# Fitting a minibinder to a helical surface on a zinc-dependent protease

This site on a Zn-dependent protease from Actinomycetes mixes aliphatic and aromatic side chains with charged ones. The chemical problem is to cover nonpolar surface while leaving the charges either water or a partner. Structures and outcomes here are a model's predictions, not laboratory measurements.

Target sequence: MIWDPATVTVGEQIVSEGLADAFARQLYGDELGYARVGVPHLHDDAVFAKVVSGLEITGMQNFTAWVHGDETAARYGGTPVGLPTGAVYAVGNRLVDAYLAATGRTAAEALLVDRRDVIDTALT

Starting binder, 90 residues: SIKERLEEIAEKAEEVIDEFYKEGESLESLLEALDGLIMYEDMDAQGQAFIKAFMYKIRKMIEKGIKKVTKEKVDELKKFLRKALKEVLA

Modelled complex:
């Protein structure tokens, strides 16, 4: 599927980050760990719930806050929504980890799965 | 198919690696070029994740103090890229 900035969702971008992180860990070694900027938020359920509430949001003007965080939004003229820097990596990794645990698939296999299916399974 | 697109993406990434070696560029400049590849090729989320995972490996090399795209690093980077592709295509 061709990437389309008008229709791609916050959820799809966030899952892409989580998939990239999990795939890198699978392929390139255990020492890589999670993306460092997301680590402080991995267990923050309020951040998780907030991001999940916005998974269907589209539009490039929304991605600075919903994907990159309020600090980035403020810097580049976007509207803050109450998210810290790194939220995308934390939530993306949680969704992907839940998907892999539920399905028994590897990150490489999950890369080929529709990201909406990854989200749906992760949230079931 | 997704697999055919990933093969094409891997080939384009290898071309970027070769170009940056030929021009004597840094690994940091290579990261910027790969990020641009995601943007300019209208890459879907699967392709973005594939390239971003490869970029994460390059970022770790930079953290270890490796700065230039050398001949040895070209060979190493292509092996990592092809390993990633092989895993997805298997």
């Amino acid at each position: 599927m061709i990437w389309d900035p008008a229709t791609v969702t916050v959820g799809e971008q966030i899952v892409s980050e989580g998939l990239a992180d999990a795939f890198a860990r699978q392929l390139y070694g255990d020492e890589l760990g999670y993306a460092r900027v997301g680590v402080p938020h991995l267990h923050d359920d309020a951040v998780f719930a907030k991001v999940v509430s916005g998974l269907e949001i589209t539009g490039m003007q929304n991605f600075t806050a919903w994907v990159h965080g309020d600090e980035t939004a403020a810097r580049y003229g976007g509207t803050p929504v109450g998210l810290p820097t790194g939220a995308v990596y934390a939530v993306g990794n949680r969704l992907v980890d839940a998907y892999l645990a539920a399905t028994g698939r590897t990150a490489a296999e999950a890369l080929l799965v529709d990201r909406r299916d990854v989200i749906d399974t992760a949230l079931t | 198919s997704i697999k055919e697109r990933l093969e094409e993406i891997a080939e384009k990434a290898e071309e970027v690696i070769d170009e940056f070696y030929k021009e004597g560029e840094s690994l940091e400049s290579l990261l910027e070029a790969l990020d641009g590849l995601i943007m300019y090729e209208d890459m879907d989320a699967q392709g973005q994740a594939f390239i971003k995972a490869f970029m994460y490996k390059i970022r770790k090399m930079i953290e270890k103090g490796i700065k230039k795209v050398t001949k040895e690093k070209v060979d190493e980077l292509k092996k990592f890229l092809r390993k990633a592709l092989k895993e997805v295509l298997a």

The binder docks mainly through helices 3 and 4. Its A49, F50 and A53 lie across target A20, F23, A24 and L111, while its F80, A84 and V88 meet target Y28, F23 and L112. This design is the first running best, and each mutant is built on the running best of the moment.

## Q48N and F54S

When Q48N and F54S are applied, binding is predicted to weaken. Both sit on helix 3, where Q48 grazes target W3 and Q13, and F54 grazes target Y28. Neither shorter side chain keeps a steady contact, and binder A53 loses target A20. New hydrogen bonds from binder Q46 apparently do not compensate.

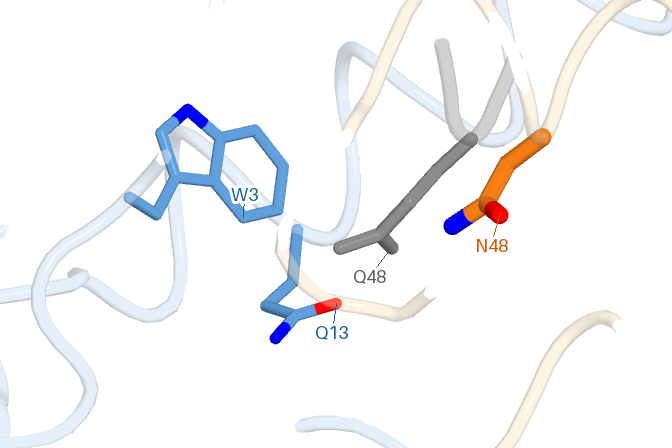
Q48N beside target W3 and Q13, with the old side chain gray, the new one orange and target residues blue. In every panel, a dashed line is a polar contact in that particular model; some don't hold up in repeat predictions, and the text doesn't count them.

## M43Y and A84W

Should the binder carry M43Y and A84W, its predicted affinity falls sharply. Loop residue M43 only brushes target W3, while A84 on helix 4 rests against target F23. The mutant cannot be placed reliably. Tryptophan may crowd the space a methyl group occupied, though either replacement could be responsible.

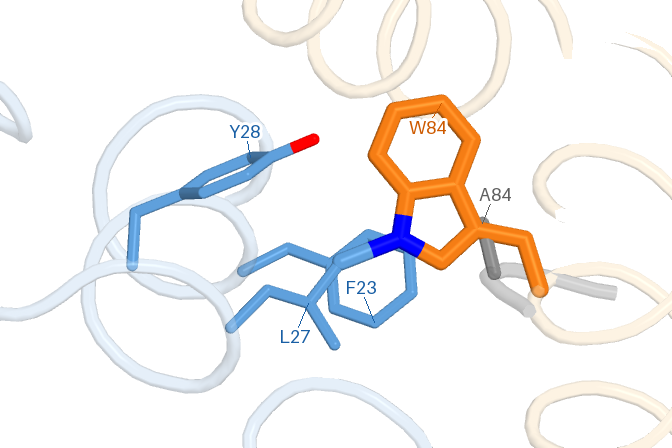
A84W with target F23, L27 and Y28.

## D44E and K57M

For predicted binding, D44E with K57M is detrimental. Loop residue D44 touches target M1, and K57 on helix 3 lies against target Y28. One replacement lengthens an acid and the other removes a charge, but the docking becomes too uncertain to say which matters.

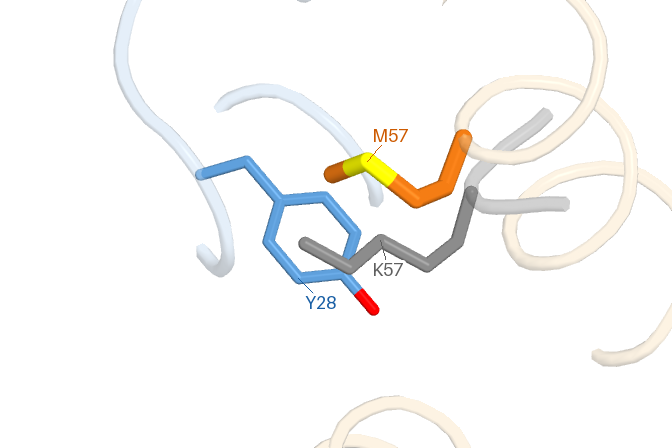
K57M with target Y28.

## M43L and E63W

Carrying M43L and E63W, the binder is expected to be weaker than the running best. M43 has little contact to lose, whereas E63 on helix 3 forms a salt bridge with target R36. Tryptophan cannot supply that charge, a plausible cost, although no dependable complex emerges to check.

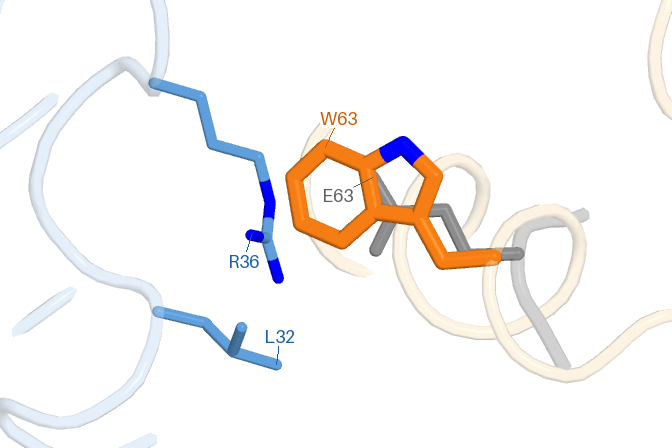
E63W with target L32 and R36.

## D42M and F54L

Judged against the running best, D42M with F54L diminishes computed binding. Loop residue D42 skims target I2, as F54 does target Y28. Such light contacts do not explain the loss, and the mutant's position is unresolved.

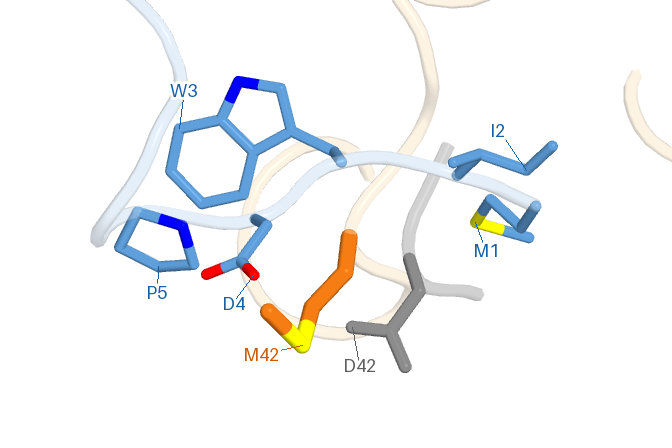
D42M with target M1, I2, W3, D4 and P5.

## K3R and L6A

The K3R and L6A mutant is predicted to bind far worse. Both sit on helix 1, with K3 making no lasting target contact and L6 just reaching target L112. The model finds no convincing arrangement. Trimming leucine might loosen the binder's own core, but that is conjecture.

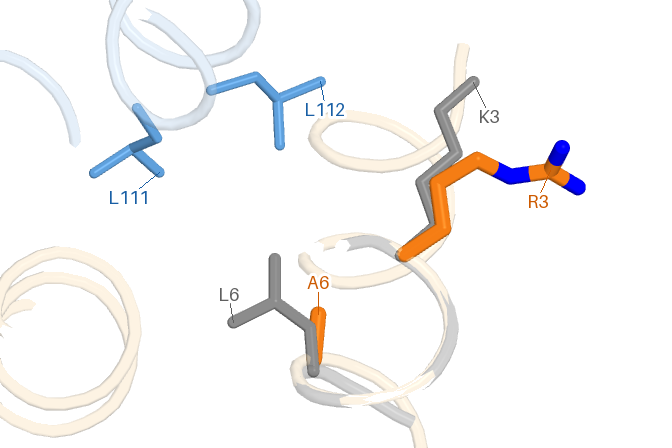
L6A and K3R with target L111 and L112.

## E87S

When E87S is applied, modelled binding persists essentially unchanged. On helix 4, E87 hydrogen-bonds to target Q26 and leans on target L27; serine only skirts target F23, L27 and A108. The hydrogen bond seems dispensable, perhaps because water serves as well. The starting design remains the running best.

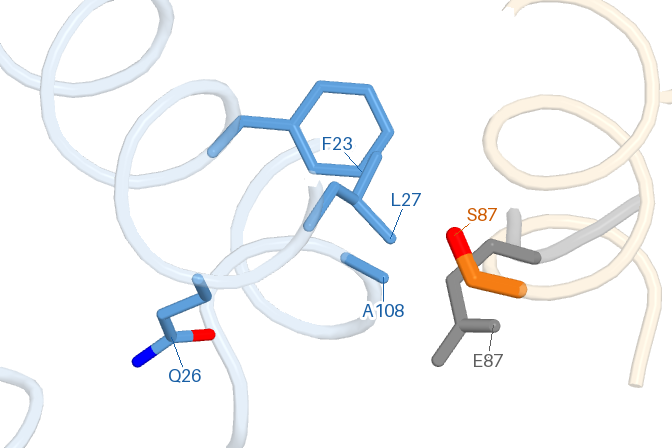
E87S with target F23, Q26, L27 and A108.

## A49I

Should the binder carry A49I, its predicted affinity rises greatly. Alanine at this helix 3 position touches target A20 and L111; isoleucine keeps both and reaches target S16 and L19. It probably fills a largely nonpolar hollow that a methyl group leaves partly empty. Binder Y56 also trades target L32 for E17, A20 and Y89. A49I is carried forward.

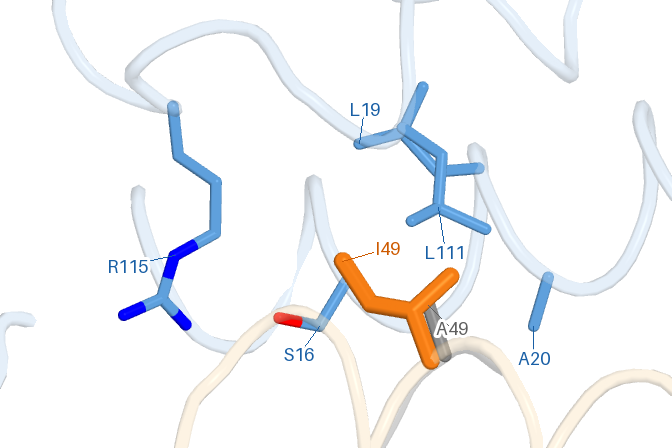
A49I with target S16, L19, A20, L111 and R115.

## K60S and A84Y

For predicted binding, K60S with A84Y is severely detrimental. K60 on helix 3 lies against target L32 and hydrogen-bonds to the backbone of target L32 and Y34; serine retains only glancing contact. Tyrosine at 84 adds target L27, but binder F80 loses its backbone hydrogen bond to target Y28. Lost reach and new crowding could both contribute.

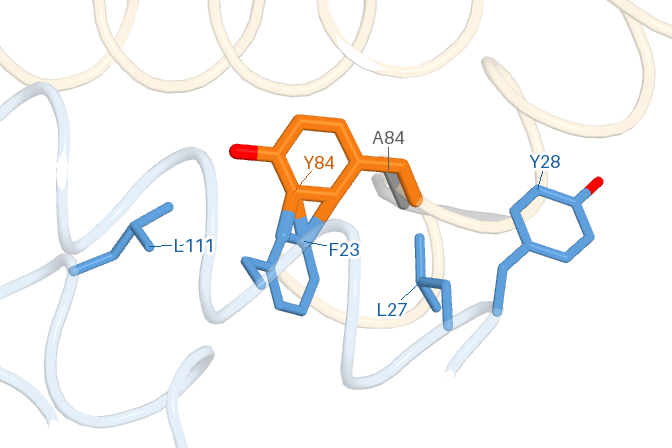
A84Y with target F23, L27, Y28 and L111.

## D44A and V88L

Carrying D44A and V88L, the binder is expected to be much weaker than the running best. Alanine gives up a faint contact with target M1. On helix 4, leucine at 88 keeps target L111 but exchanges target F23 for A108, and binder K60 loses its hydrogen bond to target L32. The longer side chain may shift the docking, though D44A could also matter.

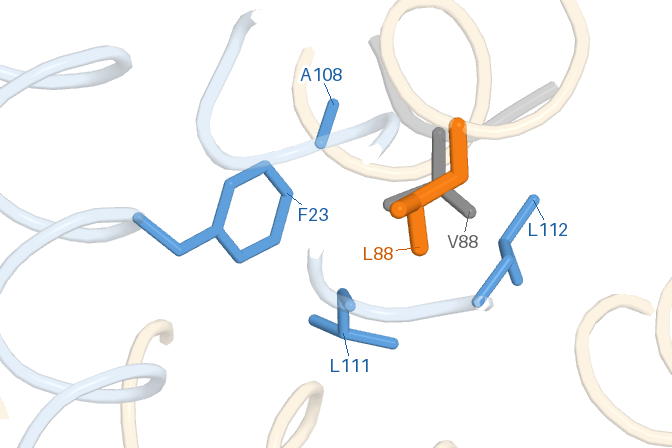
V88L with target F23, A108, L111 and L112.

## K57I and K60F

Judged against the running best, K57I with K60F improves computed binding. Isoleucine at 57 keeps target Y28 and adds L27. Phenylalanine at 60 gives up lysine's hydrogen bonds but covers target Y28, E31 and L32. Nonpolar side chains probably suit this aromatic and leucine-lined patch better than two charges do, although their shares cannot be separated. Both are carried forward.

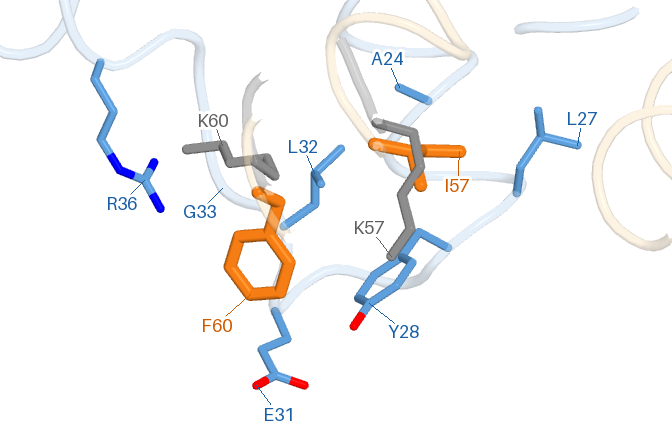
K60F and K57I with target A24, L27, Y28, E31, L32, G33 and R36.

## Q48R

The Q48R mutant is predicted to bind about equally well. Glutamine hardly reaches target W3, and arginine finds no steady partner, so the added charge probably stays in solvent. The running best stands.

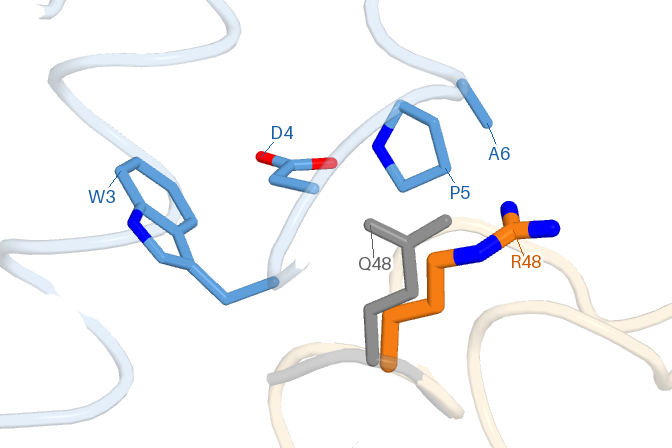
Q48R with target W3, D4, P5 and A6.

## Q46N and K83R

When Q46N and K83R are applied, modelled binding weakens. On helix 3, asparagine keeps glutamine's contact with target L111. On helix 4, arginine touches target L27 and hydrogen-bonds to its backbone, just as lysine does. These conserved contacts leave the decline unexplained.

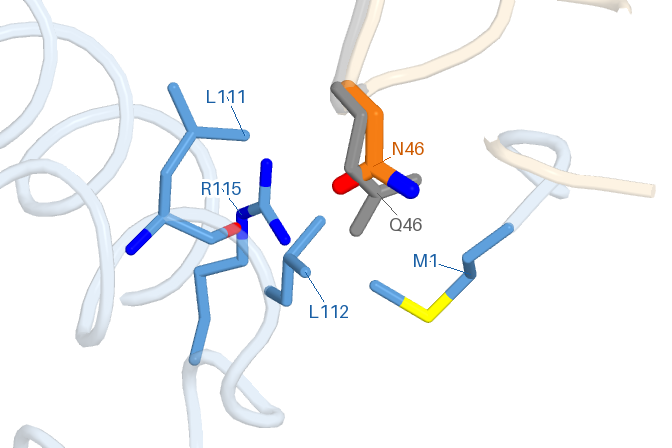
Q46N with target M1, L111, L112 and R115.

## I49F and F50W

Should the binder carry I49F and F50W, its predicted affinity drops steeply. I49 already fits among target S16, L19, A20 and L111, and neighboring F50 meets target F23. Enlarging both probably overfills the center of the interface, but no trustworthy docking remains to show a clash.

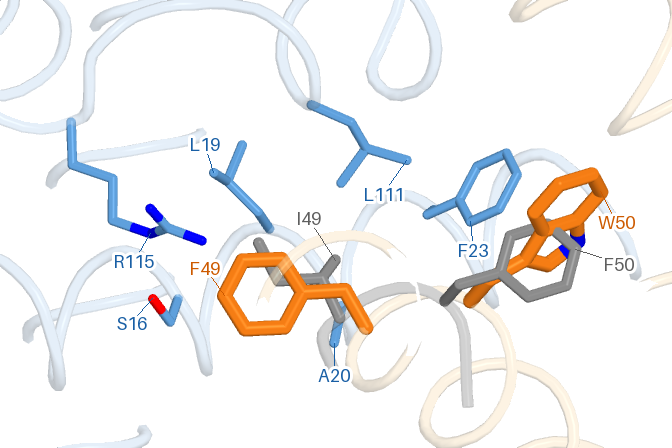
I49F and F50W with target S16, L19, A20, F23, L111 and R115.

## A45T and A84D

For predicted binding, A45T with A84D is strongly detrimental. On helix 3, threonine turns a slight contact with target R115 into a hydrogen bond. Aspartate at 84 hydrogen-bonds to target Y28 but brings a charge against target F23 and L27, where shedding water is probably costly. Binder Q46 and V88 also lose target L111 and L112, respectively.

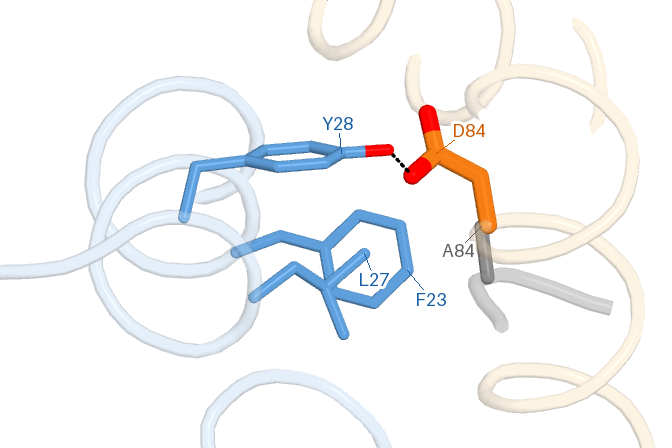
A84D with target F23, L27 and Y28.

## A45T and V88W

Carrying A45T and V88W, the binder is expected to be far weaker than the running best. Threonine again bonds to target R115, and binder Q46 again loses target L111. Tryptophan adds target L111 to valine's contacts with F23 and L112, yet may be too bulky. Since A45T appears in both this mutant and the previous one, it could contribute to both losses.

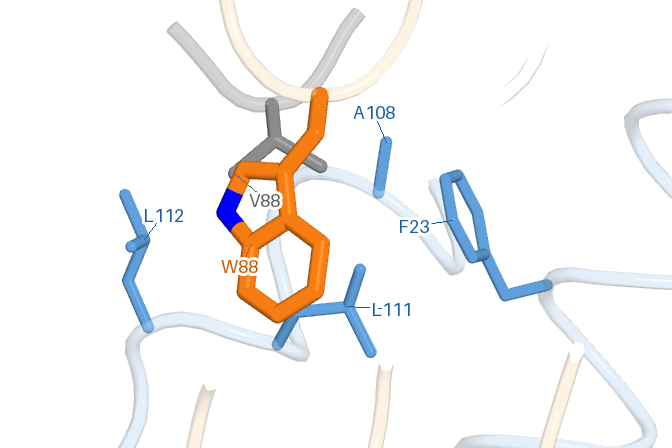
V88W with target F23, A108, L111 and L112.

## Y56I and F80I

Judged against the running best, Y56I with F80I improves computed binding. On helix 3, isoleucine at 56 keeps target A20, D21 and A24, giving up target A35 and a hydrogen bond to target E17. On helix 4, isoleucine at 80 keeps target Y28 but releases L27, and binder M61 now reaches target Y28. The smaller side chains may let the helices seat more snugly. Both are carried forward.

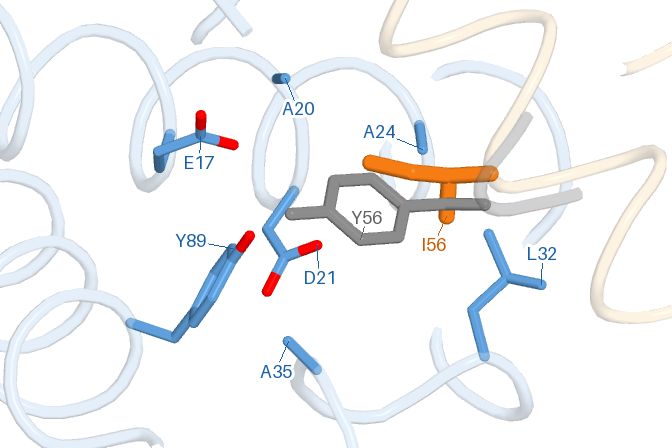
Y56I with target E17, A20, D21, A24, L32, A35 and Y89.

## A53I and F60M

The A53I and F60M mutant is predicted to bind far worse. A53 on helix 3 nestles against target A20, F23 and A24, probably with little room for branching, while methionine removes the ring covering target Y28, E31 and L32. The mutant has no reliable placement, and either replacement could be the cause.

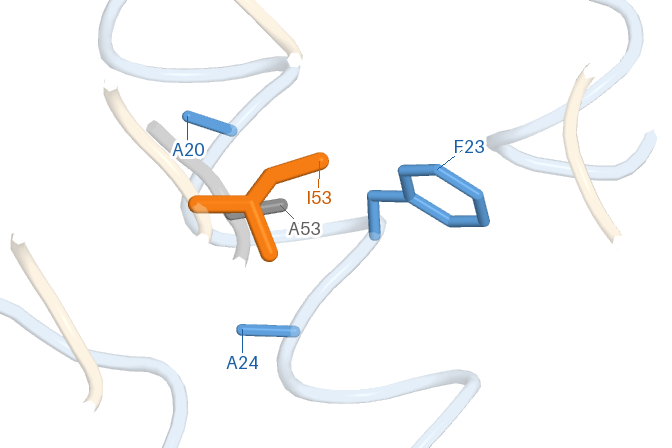
A53I with target A20, F23 and A24.

## The final design

The overall best carries A49I, Y56I, K57I, K60F and F80I. It is predicted to bind far better than the starting design, and its interface is modelled with confidence.

Final sequence: SIKERLEEIAEKAEEVIDEFYKEGESLESLLEALDGLIMYEDMDAQGQIFIKAFMIIIRFMIEKGIKKVTKEKVDELKKILRKALKEVLA

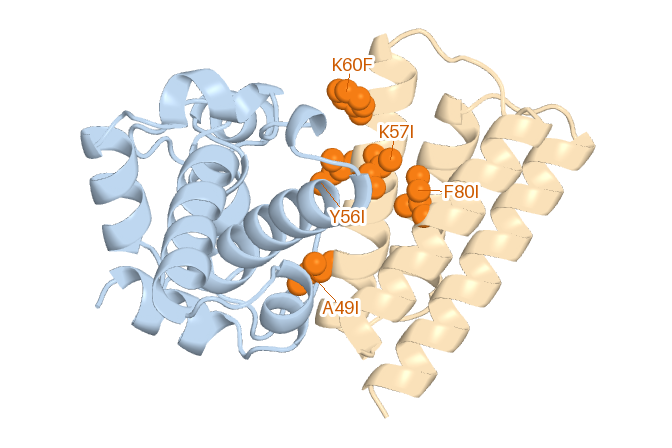
The final complex, with the target pale blue, the binder pale orange and side chains that differ from the start as orange spheres.

## What this target wants

The predictions favor a closely fitted nonpolar face on helix 3, supported by helix 4. The clearest preference, tested alone, is isoleucine at binder position 49, against target S16, L19, A20 and L111. Paired replacements support isoleucine at 57 with phenylalanine at 60, around target L27, Y28 and L32, and isoleucines at 56 and 80, against target A20 and A24 and target Y28, respectively.

They also favor retaining binder F50, the small A53 and A84, and the compact V88 around target F23. At the margins, binder E63 pairs with target R36 and binder K83 bonds to the backbone of target L27, while binder positions 48 and 87 each tolerate a different polar residue.

The changes to avoid, all inferred from paired replacements, are extra bulk at binder positions 50, 53, 84 and 88, an aromatic ring at 49 and a charge at 84. Added hydrogen bonds do not guarantee stronger predicted binding here; the fit of the nonpolar side chains appears to count for more.